Engineer: The surface this nanobody covers, on a bacterial macro domain-containing protein, is a largely helical patch of hydrophobic side chains with charged residues, mostly acidic, alongside.

The target sequence: MGIYIELNNFEVPKNLLFLKAEVKYGAPNYKKMIDELKKHHEMTNEKIAYLLPMAGASGVADWARGVTPKYEVGEAFIELWKALTDKTNQDIPRVKYWRV

The starting binder: EVQLVESGGGLVQPGGSLTLSCAASGSTSSIVLTAWYRQAPGKKRELVAGILKSGYPIYADSVKGRFTISRDNAKNSVYLQMNSLRAEDTAVYYCAVLLRSDLDPLHWGQGTLVTVSS

Structure prediction before any mutation:
């Protein structure tokens, strides 16, 4: 069984106190990235979908609600996000969780 | 200001190949994405392929494996190699660019006609 723990509200289960290891890296936070594009880069779900034909506007809306895109679509989105924000892979916001 | 000149369209038989060119001039340093869109009669304009300033290519599912986008930075040009052409590829192909900090959408070229017919 894996243990998922939000780092902002971190609580280590007793059976893992011995380790005290924290997993600081997770999947890209697509919701946060989309919010940034909408707020600061004049994007909409429709415009993003227009630039990424592998996803419709409803798919982008799903990502904005926290649904994870398929790998190939997610990779293309990340590259678009980097190009529009002028940020790097190190800047990708991540979902923080812990897996055992 | 950016000007786009497309070339390479024409008539080709099914299974044939064409290369489209898009030469950009003017203030090209602000280009974030260069893309090819196409529009067949009675249909909406759709993305065919794009290349981000990082060099990352984007393809529509319908052209993956058949079309290849590439860029020559020294010539400020983007190329679309179209192989294994089919009748459904018949369309006017438009080059477009997305500029950083542009409040409007894409800047468009004039289009070049590709006809795939036996």
């Amino acid at each position: 069984m894996g243990i998922y723990i939000e780092l902002n509200n971190f609580e280590v289960p007793k059976n893992l106190l011995f380790l005290k290891a924290e997993v600081k890296y997770g999947a890209p936070n697509y919701k946060k990235m989309i919010d940034e594009l909408k707020k600061h880069h004049e994007m909409t779900n429709e415009k993003i979908a227009y630039l990424l034909p592998m996803a419709g506007a409803s798919g982008v809306a799903d990502w904005a609600r926290g649904v994870t895109p398929k790998y190939e679509v997610g990779e293309a989105f990340i590259e678009l996000w980097k190009a529009l924000t002028d940020k790097t892979n190190q800047d990708i916001p991540r979902v923080k969780y812990w897996r055992v | 200001e950016v000007q786009l000149v497309e070339s390479g369209g024409g008539l080709v038989q099914p299974g044939g190949s064409l290369t489209l060119s898009c030469a950009a001039s003017g203030s090209t340093s602000s280009i974030v994405l260069t893309a090819w869109y196409r529009q067949a009669p009675g249909k909406k304009r759709e993305l065919v392929a794009g290349i981000l300033k990082s060099g990352y290519p984007i393809y529509a599912d319908s052209v993956k494996g058949r079309f290849t986008i590439s860029r020559d930075n020294a010539k400020n040009s983007v190329y679309l190699q179209m192989n294994s052409l089919r009748a459904e590829d018949t369309a006017v192909y438009y080059c477009a660019v997305l500029l950083r900090s542009d409040l409007d959408p894409l800047h468009w070229g004039q289009g070049t006609l590709v006809t795939v017919s036996s």

How do they meet?

Analyst: Every structure and binding outcome here is computed from modelled interfaces, not measured. Numbering runs sequentially along each chain, without an antibody scheme. The binder's CDR1 reaches target L51 and A83, while CDR2 lies along the target helix bearing E75, A76, E79 and L80. CDR3 meets target E42, Y50 and D86, and the framework rests against target Y50 and P53.

Engineer: Would S54D+Y56H+I58V tighten or loosen the grip on the target?

Analyst: Loosen it greatly, by prediction, so the starting design remains the incumbent. In its CDR2, S54 grazes target E79, Y56 lies across target E75, A76 and E79, and I58 meets target P53. The variant cannot be placed reliably. An acid near E79 and two smaller side chains could all contribute.

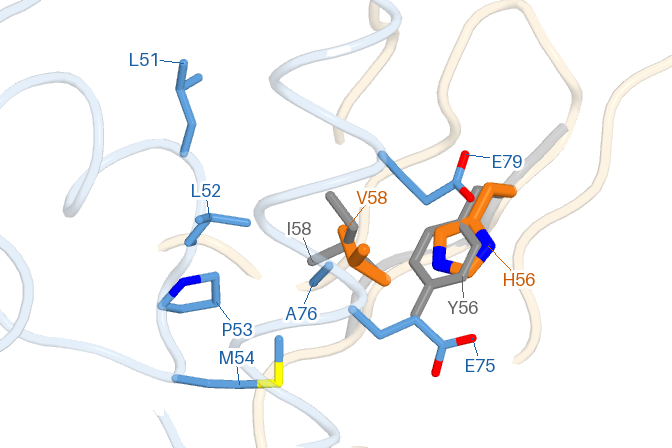
Y56H+I58V overlaid on the earlier pose, with old side chains gray, new ones orange, and target L51, L52, P53, M54, E75, A76 and E79 blue. The close-ups each come from a single predicted structure, whose polar contacts are dashed; the text follows the consensus of the predictions, so the two can differ.

Engineer: How does T28I compare with the incumbent?

Analyst: It probably matches it, and is not kept. Neither threonine nor isoleucine makes lasting contact from this CDR1 position, so the added hydrophobicity seems to have nothing to act on.

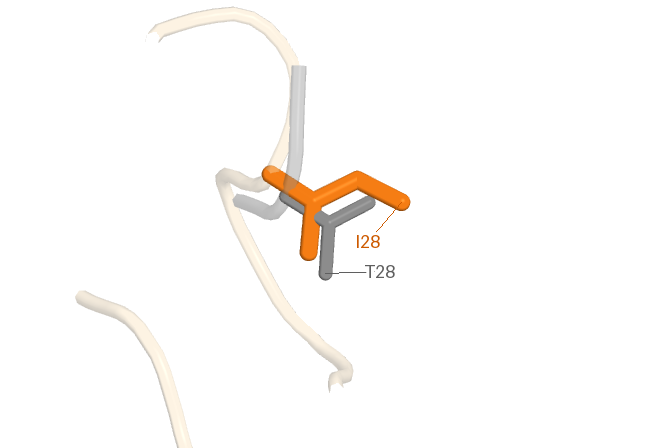
T28I, with no target residue near enough to draw.

Engineer: Does Y56H alone undermine what the incumbent does well?

Analyst: Yes, predicted binding weakens, and Y56 stays. With histidine replacing the ring that covers target E75, A76 and E79, the pose becomes uncertain. A smaller, more polar ring may cover that helix less well.

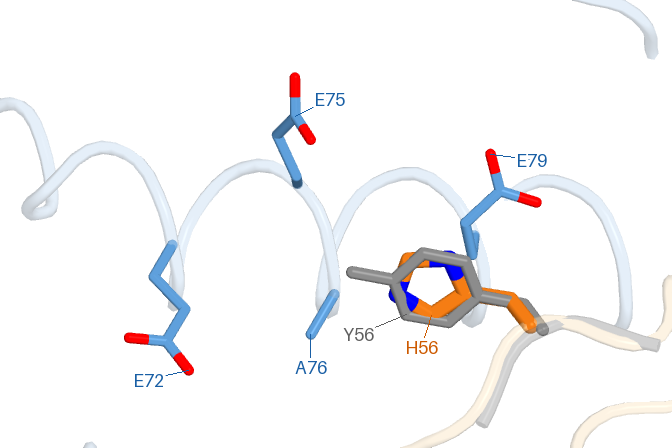
Y56H beside target E72, E75, A76 and E79.

Engineer: True or false: D104N changes binding very little.

Analyst: False; predicted binding improves, making this the incumbent. In CDR3, aspartate only brushes target K47, while asparagine brushes both K47 and E42. Such faint contacts explain little, though removing a negative charge near E42 may help.

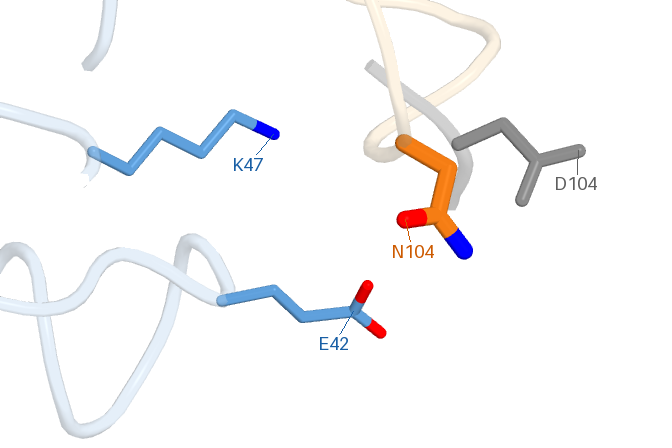
D104N with target E42 and K47.

Engineer: Should Y56D+L98I+R100Y count as a gain-of-binding variant?

Analyst: No, it is predicted to lose heavily and is dropped. In the incumbent, Y56 covers its helix and hydrogen-bonds to target E75. In CDR3, L98 contacts target L51, and R100 bonds to the backbone of target A83 and forms a salt bridge with D86. The variant has no dependable pose. Removing that bridge and putting an acid among glutamates are both plausible costs.

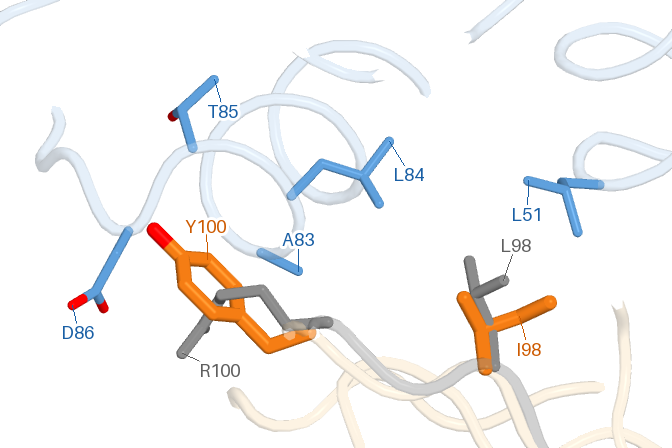
L98I+R100Y overlaid on the earlier pose, with target L51, A83, L84, T85 and D86.

Engineer: With L33D+Y59N+N104H, would the complex be more or less stable?

Analyst: Much less stable in the model, so the incumbent stands. L33 in CDR1 sits against target L51, whereas Y59 in CDR2 only skims target M54, and binder N104 is similarly peripheral. No trustworthy pose emerges. I suspect the charge introduced beside a leucine, but this step doesn't isolate it.

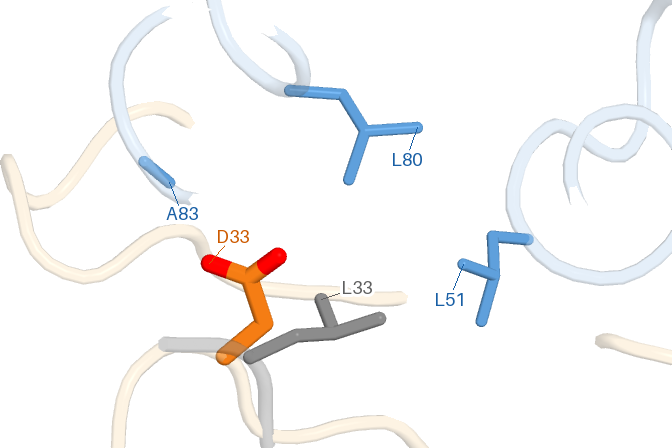
L33D overlaid on the earlier pose, with target L51, L80 and A83.

Engineer: Would V32I+Y56E tighten or loosen the grip?

Analyst: Loosen it sharply, the prediction says, and the pair is discarded. V32 in CDR1 touches target A83, and binder Y56 lies against target E75 and E79. The new contacts are uncertain, but a glutamate facing those two acids would probably be repelled.

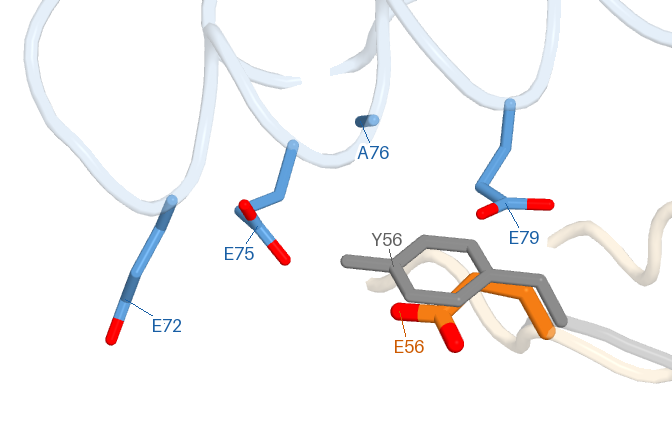
Y56E with target E72, E75, A76 and E79.

Engineer: Evaluate V32I+Y56F+Y59K against the incumbent.

Analyst: It probably outperforms it, and all three replacements carry forward. Binder I32 still meets target A83. F56 gives up the hydrogen bond to target E75 but keeps the ring's packing, and K59 skims target P53 instead of M54. Binder L47 and L106 gain contacts with target L52 and L51, respectively. No single replacement can take the credit, but the tyrosine hydroxyl looks dispensable, and Y56E now seems the likelier cause of the previous loss.

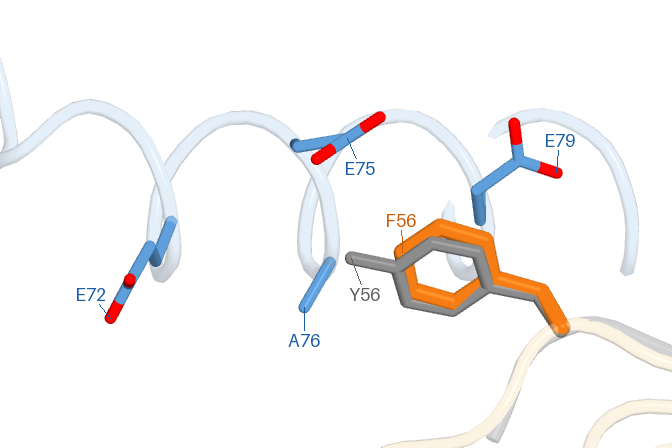
Y56F beside target E72, E75, A76 and E79.

Engineer: Does F56W undermine the incumbent's strengths?

Analyst: Yes, predicted binding falls steeply, so F56 stays. Tryptophan still touches target E75 and E79 but loses A76. The larger ring may be unable to settle against the small alanine between those long side chains.

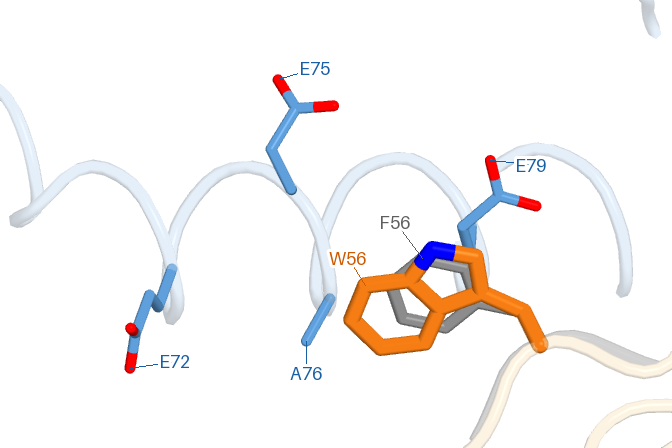
F56W with target E72, E75, A76 and E79.

Engineer: True or false: L106F makes little difference to binding.

Analyst: False; modelled binding deteriorates, and leucine is retained. Either side chain at this CDR3 position contacts target Y50 and L51, but with phenylalanine, framework L47 loses target L52. The extra bulk may shift the neighbouring interface.

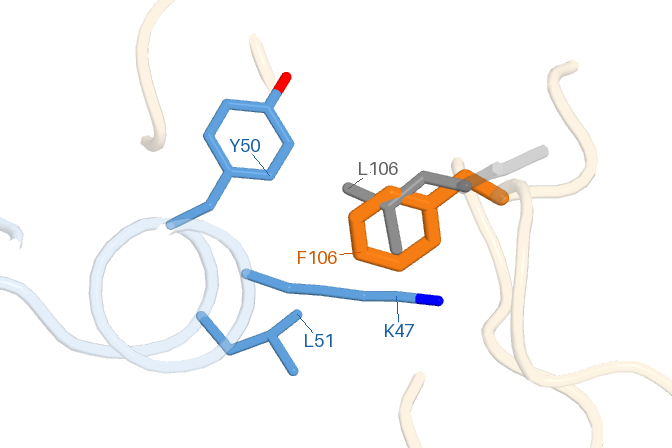
L106F with target K47, Y50 and L51.

Engineer: Is F56Y+R100I+L103N a gain-of-binding variant?

Analyst: No, a large loss is predicted, and the incumbent holds. Its R100 bonds to the backbone of target A83 and L84 and pairs with D86. Its L103, also in CDR3, leans on target H41 and E42 and makes a backbone hydrogen bond to K47. The variant's placement is unresolved. Since tyrosine at binder position 56 supports a pose in earlier designs, the CDR3 replacements are the stronger suspects.

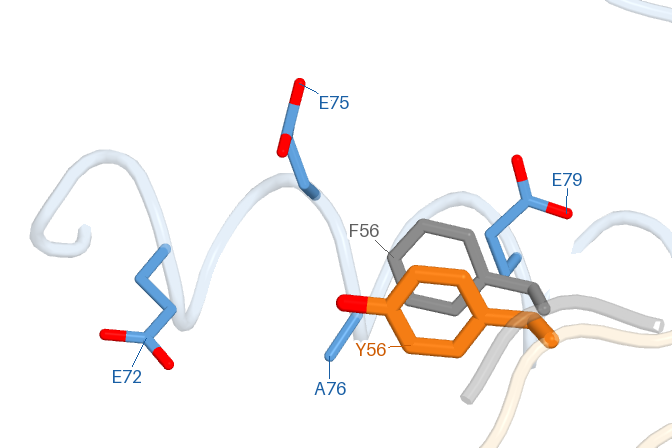
F56Y beside target E72, E75, A76 and E79.

Engineer: If N104G+P105A goes in, is the complex more or less stable?

Analyst: Far more stable, as computed, and this becomes the incumbent. Binder N104 and P105 only graze the target. G104 now makes a backbone hydrogen bond to target K47, while A105 has no persistent contact. Adding glycine and removing proline may free CDR3 to bring its backbone to that lysine, though their contributions can't be separated.

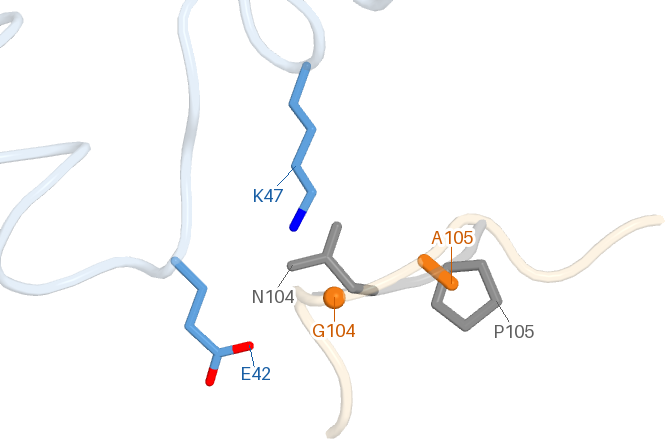
N104G+P105A with target E42 and K47.

Engineer: Would K59Y+G104N+L106D tighten or loosen the hold?

Analyst: Loosen it greatly in the model, so none is kept. Binder Y59 skims target M54 again, and N104 trades the backbone bond to target K47 for a hydrogen bond to E42. D106 loses the leucine's contacts with target Y50 and L51. Binder Y37 also loses its bond to target Y50, L47 its contact with target L52, and I58 its contact with target P53. A new bond from binder S54 to target E79 apparently cannot compensate.

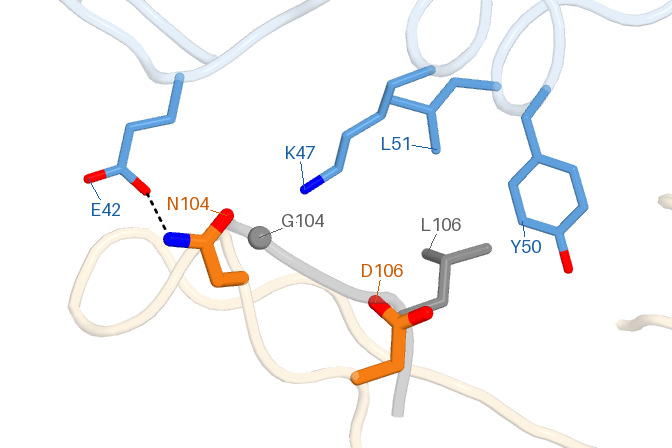
G104N+L106D with target E42, K47, Y50 and L51.

Engineer: How does D102N+G104N+L106D measure up?

Analyst: It probably underperforms the incumbent by a wide margin and is set aside. Binder position 102, in CDR3, has no stable contact either way. N104 and S54 bond as in the previous step, and D106 again disengages. Binder I32 and L33 lose target A83 and L51, and Y37 loses its backbone bond. The shared pair of replacements is the likely cause, with aspartate a poor match for a hydrophobic patch.

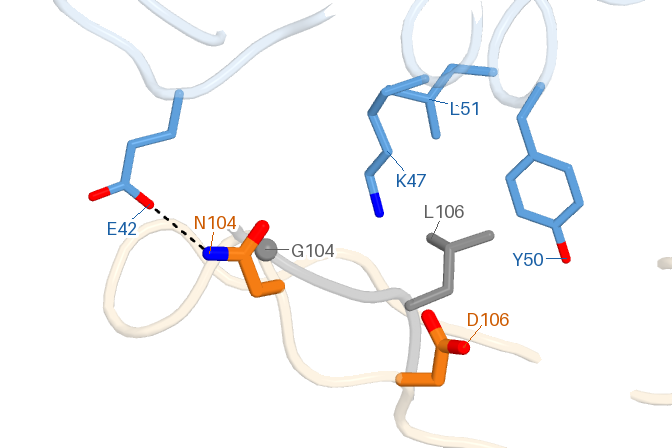
G104N+L106D beside target E42, K47, Y50 and L51.

Engineer: Does L33I+I58M undermine what already works?

Analyst: Yes, severely by prediction, and the incumbent stays. Binder I33 keeps target L51 and adds L80, M58 keeps target P53 and adds A76, and binder L47 gains target L51. However, binder I32 loses target A83 and L106 loses target L51. The reshaped side chains may gain their contacts by displacing others, so touching more residues need not mean fitting better.

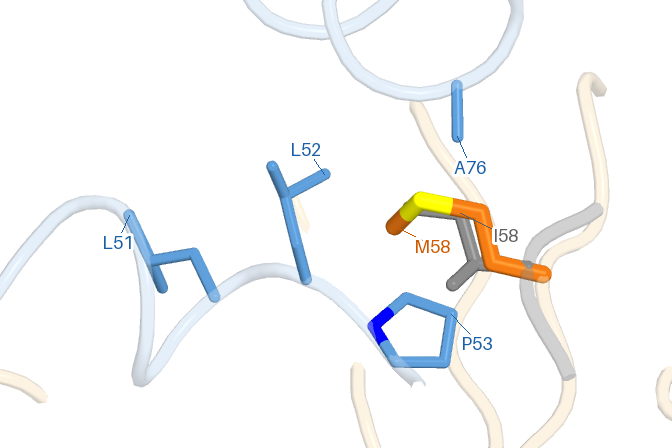
I58M with target L51, L52, P53 and A76.

Engineer: True or false: F56T+G104A leaves binding nearly unchanged.

Analyst: False; expected binding drops sharply, and neither is adopted. Binder A104 preserves the backbone bond to target K47. T56 touches and hydrogen-bonds to target E79 but no longer reaches E75 or A76. Losing the ring's coverage is the more visible explanation, though alanine may have its own cost.

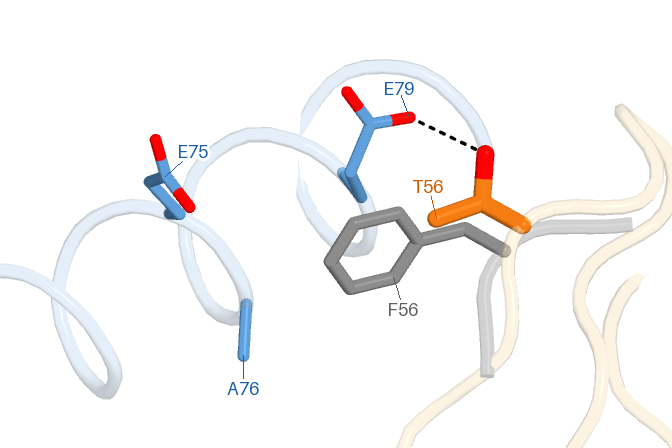
F56T with target E75, A76 and E79.

Engineer: Should I32V+G104D be considered a gain in binding?

Analyst: No, the computed loss is large, leaving the incumbent in place. Binder I32 reaches target A83 and L84, but valine reaches only A83. D104 exchanges the backbone bond for a salt bridge with target K47, at the price of lying near acidic E42. Binder L98 takes over from L106 at target L51, and binder D61 no longer sits close to the like charge of target E72. Repulsion at E42 and reduced packing may outweigh these gains.

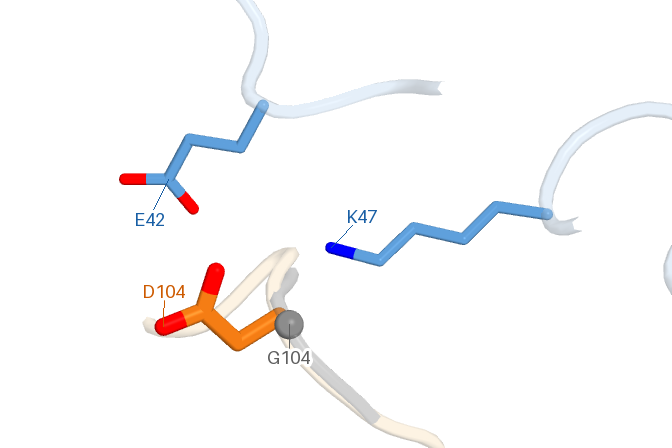
G104D with target E42 and K47.

Engineer: Would L106K make the complex more or less stable?

Analyst: Much less stable, as modelled, so L106 stays. Lysine still lies against target Y50 but loses L51. Binder Y37 loses its backbone bond, I32 loses target A83, and L47 shifts from target L52 to L51, while S54 gains a bond to target E79. Together with the aspartate variants, this suggests the site tolerates neither charge well.

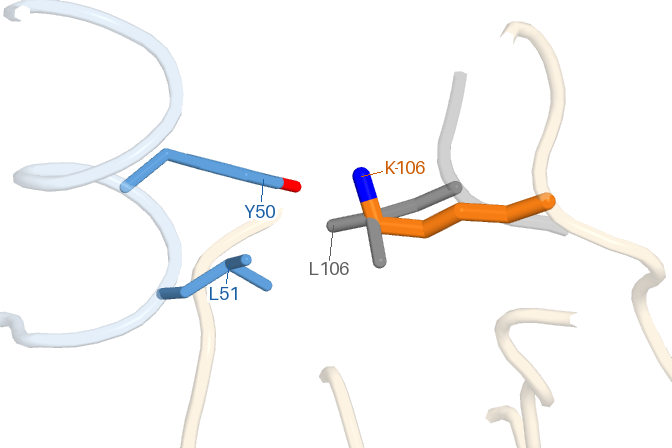
L106K with target Y50 and L51.

Engineer: Which design comes out best overall?

Analyst: The one carrying V32I+Y56F+Y59K+D104G+P105A relative to the start. It is predicted to bind far better, with a confidently modelled interface.

Its sequence: EVQLVESGGGLVQPGGSLTLSCAASGSTSSIILTAWYRQAPGKKRELVAGILKSGFPIKADSVKGRFTISRDNAKNSVYLQMNSLRAEDTAVYYCAVLLRSDLGALHWGQGTLVTVSS

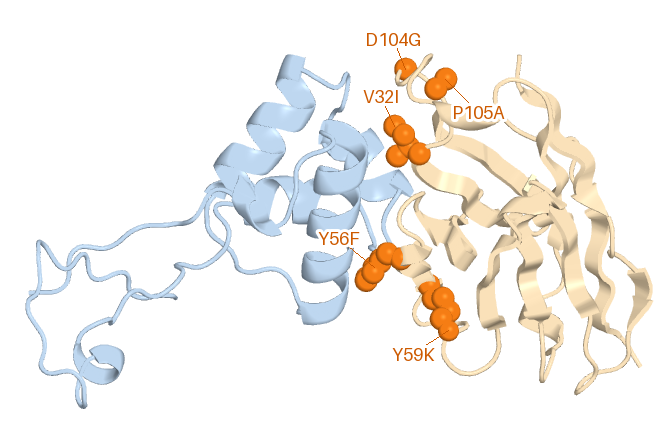
The whole final complex, with the target pale blue, the binder pale orange, and side chains that differ from the start as orange spheres.

Engineer: What does this target want from a binder?

Analyst: The predictions favor closely sized hydrophobic side chains. On the binder, that means phenylalanine at 56 across target E75, A76 and E79, and leucine at 106 against target Y50 and L51. Binder I32, L33 and I58 support them at target A83 and L84, L51, and P53, respectively, while binder L103 covers target H41 and E42.

The favored polar anchors are binder R100, reaching target D86 and the nearby backbone, and G104, next to A105, offering its backbone to target K47. Neither is tested alone. Binder Y37, L47, L52 and W108 add packing, and binder K53 and K64 form salt bridges with target D86 and E72, though none of these is varied.

The predictions disfavor histidine or tryptophan at binder position 56, and phenylalanine or lysine at 106. With less certainty, because the replacements come in groups, they also argue against acids at 33, 56 and 106, threonine at 56, reshaping 33 and 58 together, and giving up R100. At 104 they favor glycine over aspartate, even when the acid can form a salt bridge.